# Reviewing a minibinder against a bacterial HIRAN domain-containing protein

The starting design is a 70-residue minibinder that sets two helices and an extended connecting segment against a bacterial HIRAN domain-containing protein.

Target sequence: MPSRKKVILQESPLAGFQYHRGPAIWPFLQLGETLHLKREPSNPHDRYAIAVWFKNEHLGYIPKRENRTLARLLDQGERLEATIIRLLDDDNPWRRIRFQVTWIGERTSEWVS

Starting design: MSAEERRREAREILEELEEQRERGESEDVVYRLYVVPDGEPDPREPPGPEELEEIRRTALEVLEEKLLPD

This is the structural model for those sequences.
């Protein structure tokens, strides 16, 4: 039976919710949805920037103070996924979306005997 | 990037993960390092402190094996 190890790394708020597509698509966001992390190494404001996307909609960023380790993992070629774990219809954009970041390991070779 | 530079980077990443694990949280980010078995996500509360520490140690070992295979 194939297995794939996963490591939960952190729970994080979304930075910049108010400046991107989150407000426009808020009614379509649901708990448990997968978010995609896209490195932006050429971002002029943060060389460790990681954009957070839902499908083709840019939602915001991993917080700048806490993105360096994740960015370095991504730059090593590792796979990271994000999953929405909290949605609050709150006036504070920092509290709108919280997600869990998980490192996704490769499938083991358990099938080969 | 050279193989030596890649390995140095990997060691630094693992050190940062270990430091984050020991800290537990920073402002709004909660650091976990929790290995999850395939096919069984754990939506329940984390285990007790001793089991949680073993899970975190195992997570670091899994990452180390991948990032520094030699």
């Amino acid at each position: 039976m194939p297995s794939r190890k996963k490591v939960i790394l952190q729970e994080s708020p979304l930075a910049g919710f108010q400046y991107h597509r989150g407000p426009a698509i808020w009614p379509f966001l649901q708990l448990g949805e997968t978010l995609h992390l896209k490195r932006e190494p050429s971002n002029p404001h943060d060389r460790y920037a990681i954009a957070v996307w839902f499908k083709n909609e840019h939602l915001g960023y991993i917080p700048k103070r806490e993105n360096r380790t994740l960015a370095r993992l991504l730059d090593q070629g590792e796979r990271l996924e994000a999953t929405i774990i909290r949605l609050l219809d709150d006036d504070n954009p920092w509290r709108r979306i919280r997600f869990q970041v998980t490192w996704i390991g490769e499938r083991t070779s358990e099938w080969v005997s | 990037m050279s193989a030596e530079e890649r390995r140095r980077e990997a060691r630094e990443i693992l050190e940062e993960l270990e430091e984050q694990r020991e800290r537990g949280e920073s402002e709004d980010v909660v650091y976990r390092l929790y290995v999850v078995p395939d096919g069984e996500p754990d939506p329940r509360e984390p285990p007790g402190p001793e089991e949680l520490e073993e899970i975190r140690r195992t997570a670091l070992e899994v990452l180390e094996e991948k990032l520094l295979p030699d």

The binder's first helix lies along the target helix bearing Arg68, Thr69 and Arg72. The connecting segment pairs backbone to backbone with the target strand from Lys6 to Glu11, while the second helix covers target Val7, Leu73 and Trp103. All structures and outcomes here come from computation, with no affinity measured.

## Threonine in place of Val30

Threonine in place of binder Val30 is predicted to weaken binding sharply. This loop position keeps its backbone hydrogen bond with target Glu11 and adds a hydrogen bond to target Arg98. The new bond may not repay the cost of stripping water from the hydroxyl.

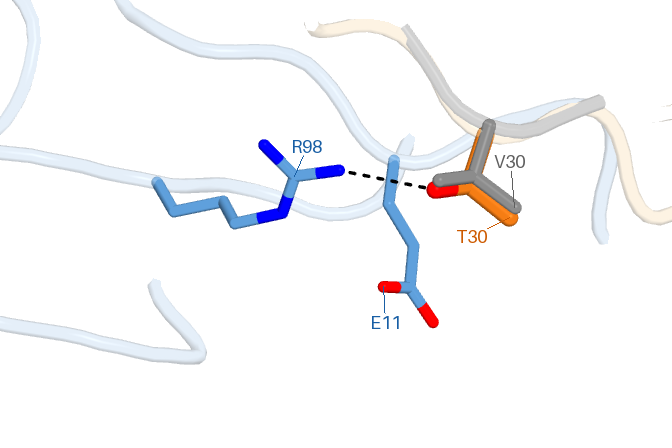
Threonine (orange) in place of binder Val30 (gray), with target Glu11 and Arg98 (blue). In every panel, a dashed line is a polar contact in that particular model; the text counts only contacts that most of the models share.

## Phenylalanine in place of Tyr31

With phenylalanine in place of binder Tyr31, predicted binding deteriorates greatly relative to the running best, still the starting design. The loop tyrosine rests against target Gln10 and hydrogen-bonds to target Glu66. The variant cannot be placed reliably, suggesting that the hydroxyl matters here.

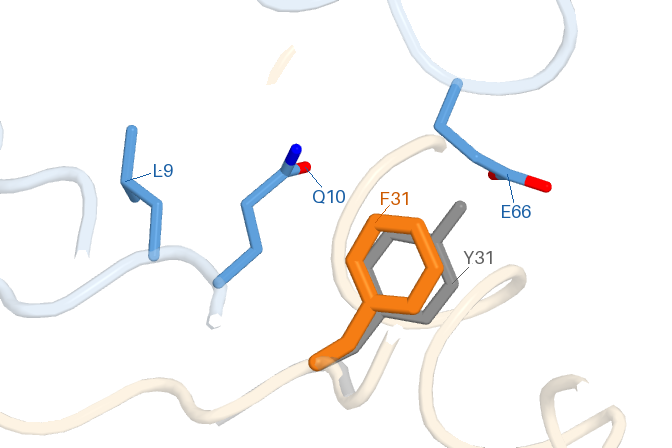
Phenylalanine in place of binder Tyr31, with target Leu9, Gln10 and Glu66.

## Methionine in place of Glu9

Methionine in place of binder Glu9 falls far short of the running best in the predictions. This first-helix glutamate forms a salt bridge with target Arg72 and touches target Gln76. Losing the charge pair plausibly explains why no dependable binding arrangement emerges.

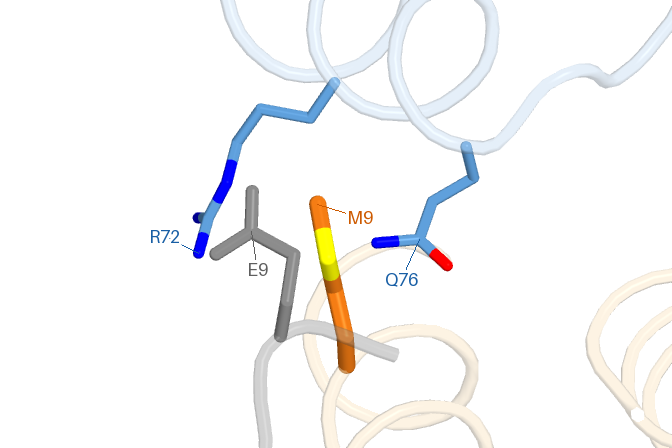
Methionine in place of binder Glu9, overlaid on the earlier pose, with target Arg72 and Gln76.

## Leucine in place of Arg6

The variant with leucine in place of binder Arg6 is expected to bind much less avidly than the running best. The arginine, in the first helix, only grazes target Gln76, and the variant's placement is uncertain. So slight a contact does not explain the loss.

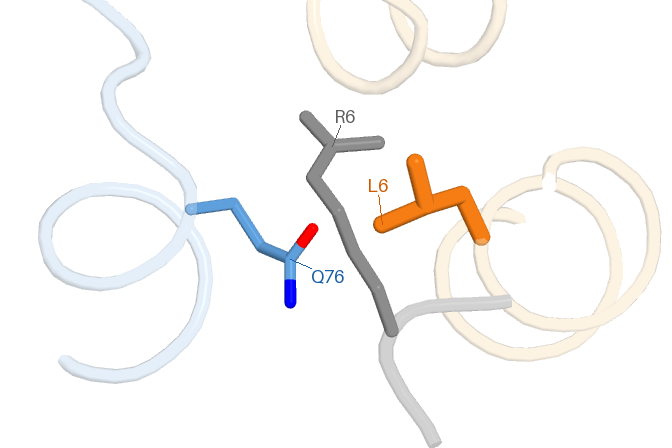
Leucine in place of binder Arg6, overlaid on the earlier pose, with target Gln76.

## Tryptophan in place of Val62

Tryptophan in place of binder Val62 greatly weakens modelled binding. The second-helix valine sits against target Lys5 and Trp103. Tryptophan keeps Lys5 but trades Trp103 for target Val7 and Gly105, while binder Lys66 loses touch with target Glu106. The large ring probably disturbs the helix's seating.

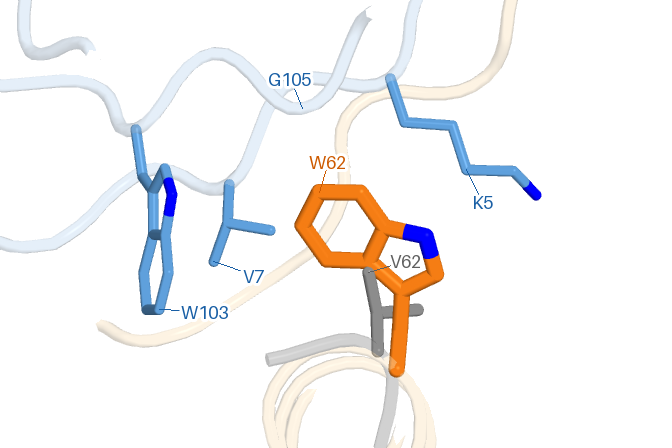
Tryptophan in place of binder Val62, with target Lys5, Val7, Trp103 and Gly105.

## Aspartate in place of Tyr31

With aspartate in place of binder Tyr31, computed binding drops steeply, and no convincing complex forms. Aspartate lacks the ring to lay against target Gln10 and may repel target Glu66. Taken with phenylalanine, this suggests that neither a ring nor polarity alone suffices.

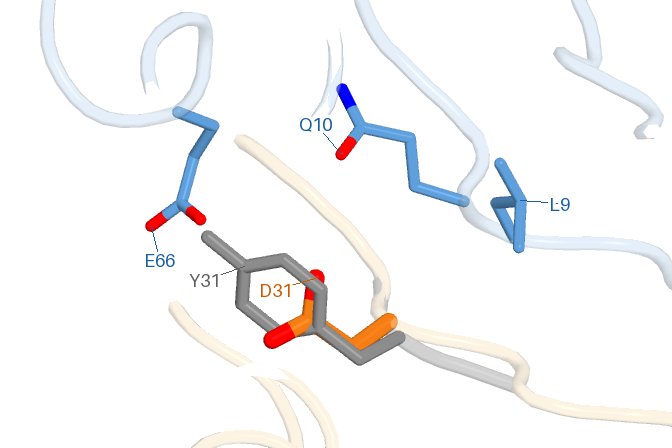
Aspartate in place of binder Tyr31, with target Leu9, Gln10 and Glu66.

## Arginine in place of Glu9

Arginine in place of binder Glu9 is predicted to underperform the running best by a wide margin. Its position is unresolved, but the salt bridge with target Arg72 presumably gives way to repulsion. As with methionine, the negative charge is gone.

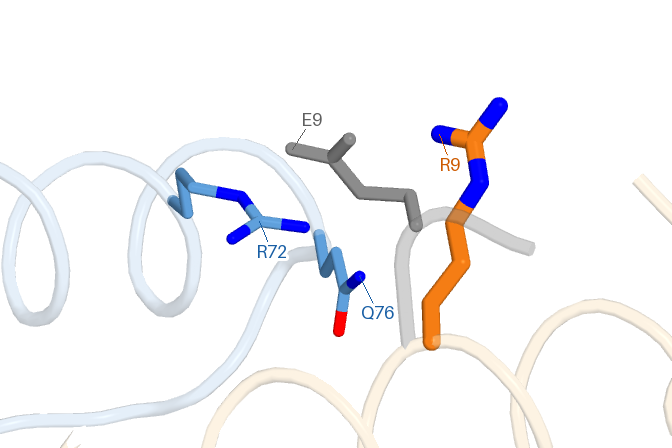
Arginine in place of binder Glu9, with target Arg72 and Gln76.

## Glycine in place of Glu27

The variant with glycine in place of binder Glu27 is expected to bind more avidly than the running best. The loop gives up a salt bridge with target Arg65, and glycine makes no lasting contact. Binder Ile13, Asp28 and Lys66 also lose packing against target Gln76, Trp94 and Glu106, respectively. The contacts do not explain the gain, though glycine's backbone freedom may ease the turn. This substitution is carried forward.

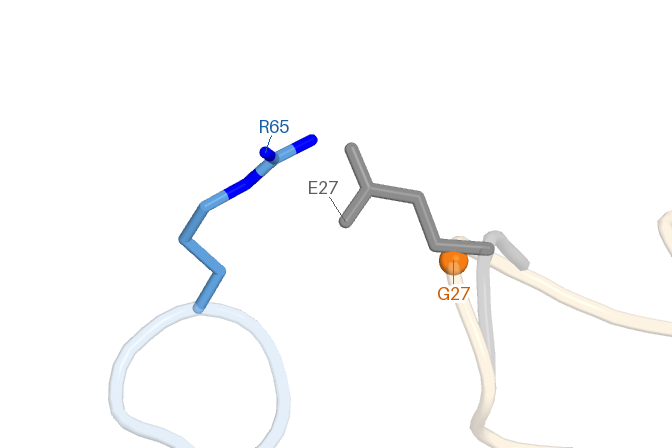
Glycine in place of binder Glu27, with target Arg65.

## Lysine in place of Gln20

Lysine in place of binder Gln20 weakens predicted binding relative to the new running best. The first-helix glutamine hydrogen-bonds to target Thr69, whereas lysine leans on that threonine and forms a salt bridge with target Glu66. The charge pair seems a poor exchange for the hydrogen bond.

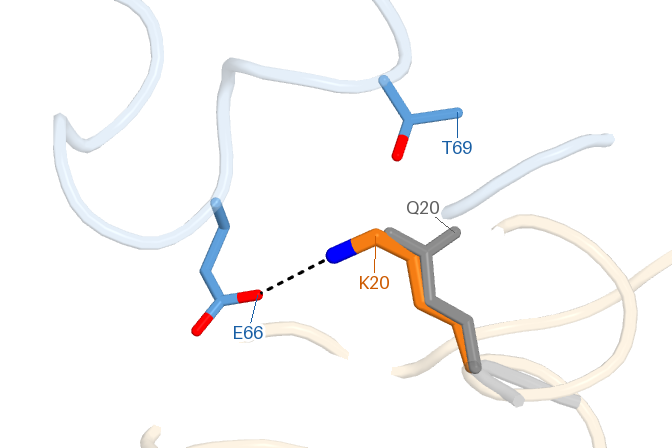
Lysine in place of binder Gln20, with target Glu66 and Thr69.

## Lysine in place of Glu16

With lysine in place of binder Glu16, predicted binding deteriorates severely. The first-helix glutamate forms salt bridges with target Arg68 and Arg72 and hydrogen-bonds to target Thr69. The variant finds no reliable position, probably because it brings positive charge to a positive patch.

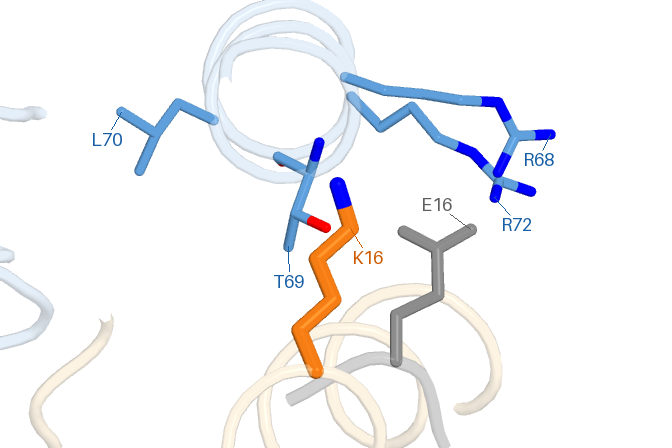
Lysine in place of binder Glu16, overlaid on the earlier pose, with target Arg68, Thr69, Leu70 and Arg72.

## Arginine in place of Glu9, alongside Gly27

Arginine in place of binder Glu9, now in the Gly27 design, trails the running best badly in the predictions. The glutamate touches target Gln76 and pairs with target Arg72, and without it the docking is again uncertain. The altered loop apparently cannot offset the charge reversal.

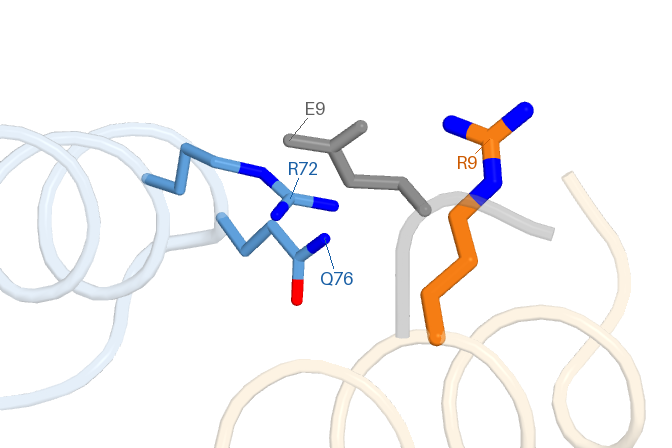
Arginine in place of binder Glu9, with target Arg72 and Gln76.

## Asparagine in place of Ser26

The variant with asparagine in place of binder Ser26 is expected to bind less avidly than the running best. Both residues hydrogen-bond to target Glu66, and asparagine adds packing against it, so the contacts leave the decline unexplained. The smaller serine may suit this loop better.

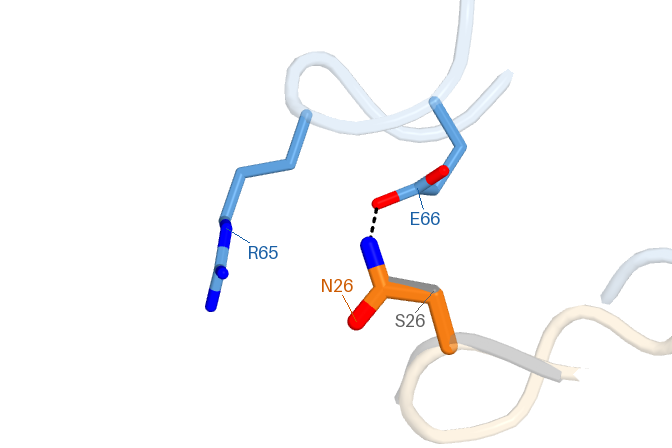
Asparagine in place of binder Ser26, with target Arg65 and Glu66.

## Glutamine in place of Val36

Glutamine in place of binder Val36 is predicted to weaken binding greatly. Just past the binder's strand, valine pairs its backbone with target Lys6 and nestles against that residue and target Ile8. The variant has no trustworthy placement; a long polar side chain likely fits this surface poorly.

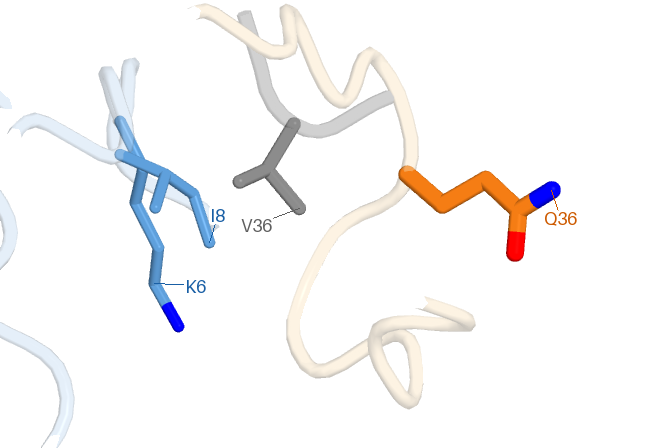
Glutamine in place of binder Val36, overlaid on the earlier pose, with target Lys6 and Ile8.

## Glutamine in place of Val35

With glutamine in place of binder Val35, computed binding falls far below the running best, and the complex is poorly defined. This strand residue only brushes target Lys6 and Val7. Its role may be indirect, since branched valine favors the extended backbone that strand pairing requires.

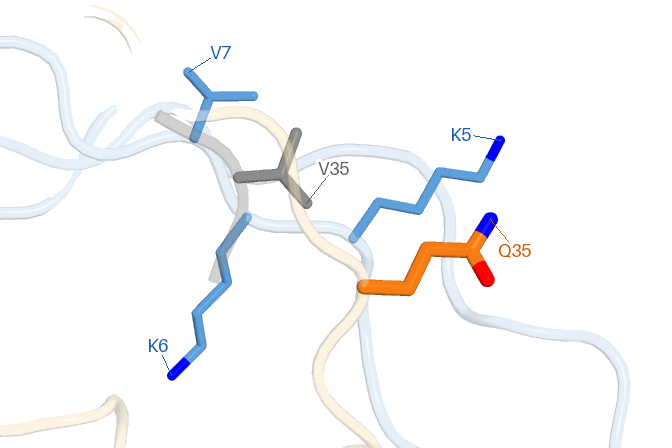
Glutamine in place of binder Val35, overlaid on the earlier pose, with target Lys5, Lys6 and Val7.

## Threonine in place of Met1

Threonine in place of binder Met1 is predicted to outperform the running best. The terminal methionine scarcely reaches target Gln76, and threonine holds no persistent contact. Elsewhere, binder Ile13 and Lys66 regain their packing against target Gln76 and Glu106, and binder Asp38 picks up a hydrogen bond to the backbone of target Arg4. The benefit therefore appears indirect. Thr1 is carried forward with Gly27.

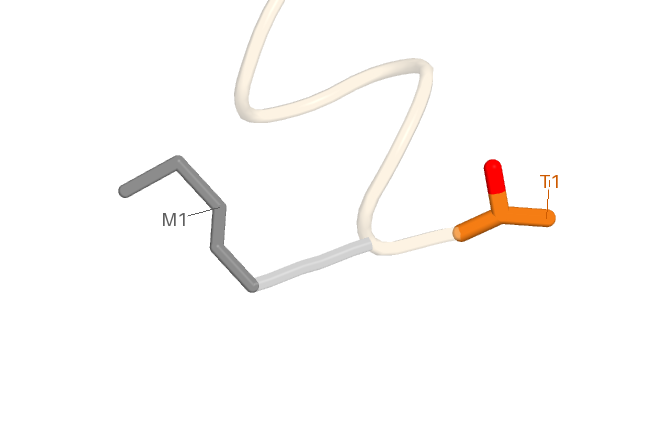
Threonine in place of binder Met1, with the old binder overlaid on the new pose and no target residue near enough to draw.

## Isoleucine in place of Ala10

The variant with isoleucine in place of binder Ala10 is expected to bind far less avidly than the running best. Alanine hardly meets target Gln76; isoleucine presses against it, while binder Ile13 loses that contact. Binder Arg6 gains a salt bridge with target Glu78, and binder Leu14 reaches target Trp103. However, binder Val62 leaves Trp103, and binder Glu16 trades its hydrogen bond to target Thr69 for packing. The added bulk seems to shift the first helix at the expense of established contacts.

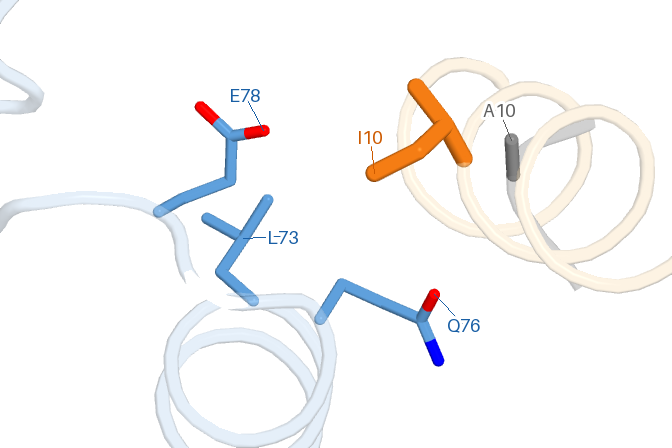
Isoleucine in place of binder Ala10, with target Leu73, Gln76 and Glu78.

## Threonine in place of Met1 with glycine in place of Glu27

The best design overall carries these two substitutions. Its interface is modelled confidently and its predicted binding is far better than the starting design's, although neither new residue steadily touches the target.

Final design: TSAEERRREAREILEELEEQRERGESGDVVYRLYVVPDGEPDPREPPGPEELEEIRRTALEVLEEKLLPD

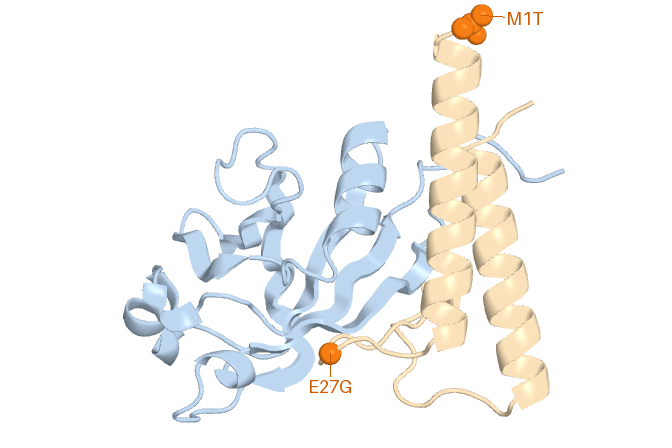
The final complex, with the target pale blue, the binder pale orange and the substituted binder residues Thr1 and Gly27 as orange spheres.

## What this target wants from a binder

The predictions favor acidic side chains at binder positions 9 and 16, facing the target's Arg68 and Arg72 patch, with glutamine at 20 and serine at 26. Along the target strand, they favor backbone pairing supported by binder Tyr31 and valines at 30, 35 and 36. Tyrosine's advantage is not fully explained, since its hydrogen bond to target Glu66 is absent from the final model. Compact nonpolar residues are preferred at binder positions 10 and 62. Binder Glu12, Ile13, Arg32, Leu63 and Leu67 also line the interface but remain untested.

The predictions disfavor removing or reversing the acidic charges at 9 and 16, making the valines along the strand polar, and adding bulk where the helices meet the target. An extra contact is no assurance of better predicted binding: the gains here come from the binder's periphery, with glycine at 27 and threonine at 1.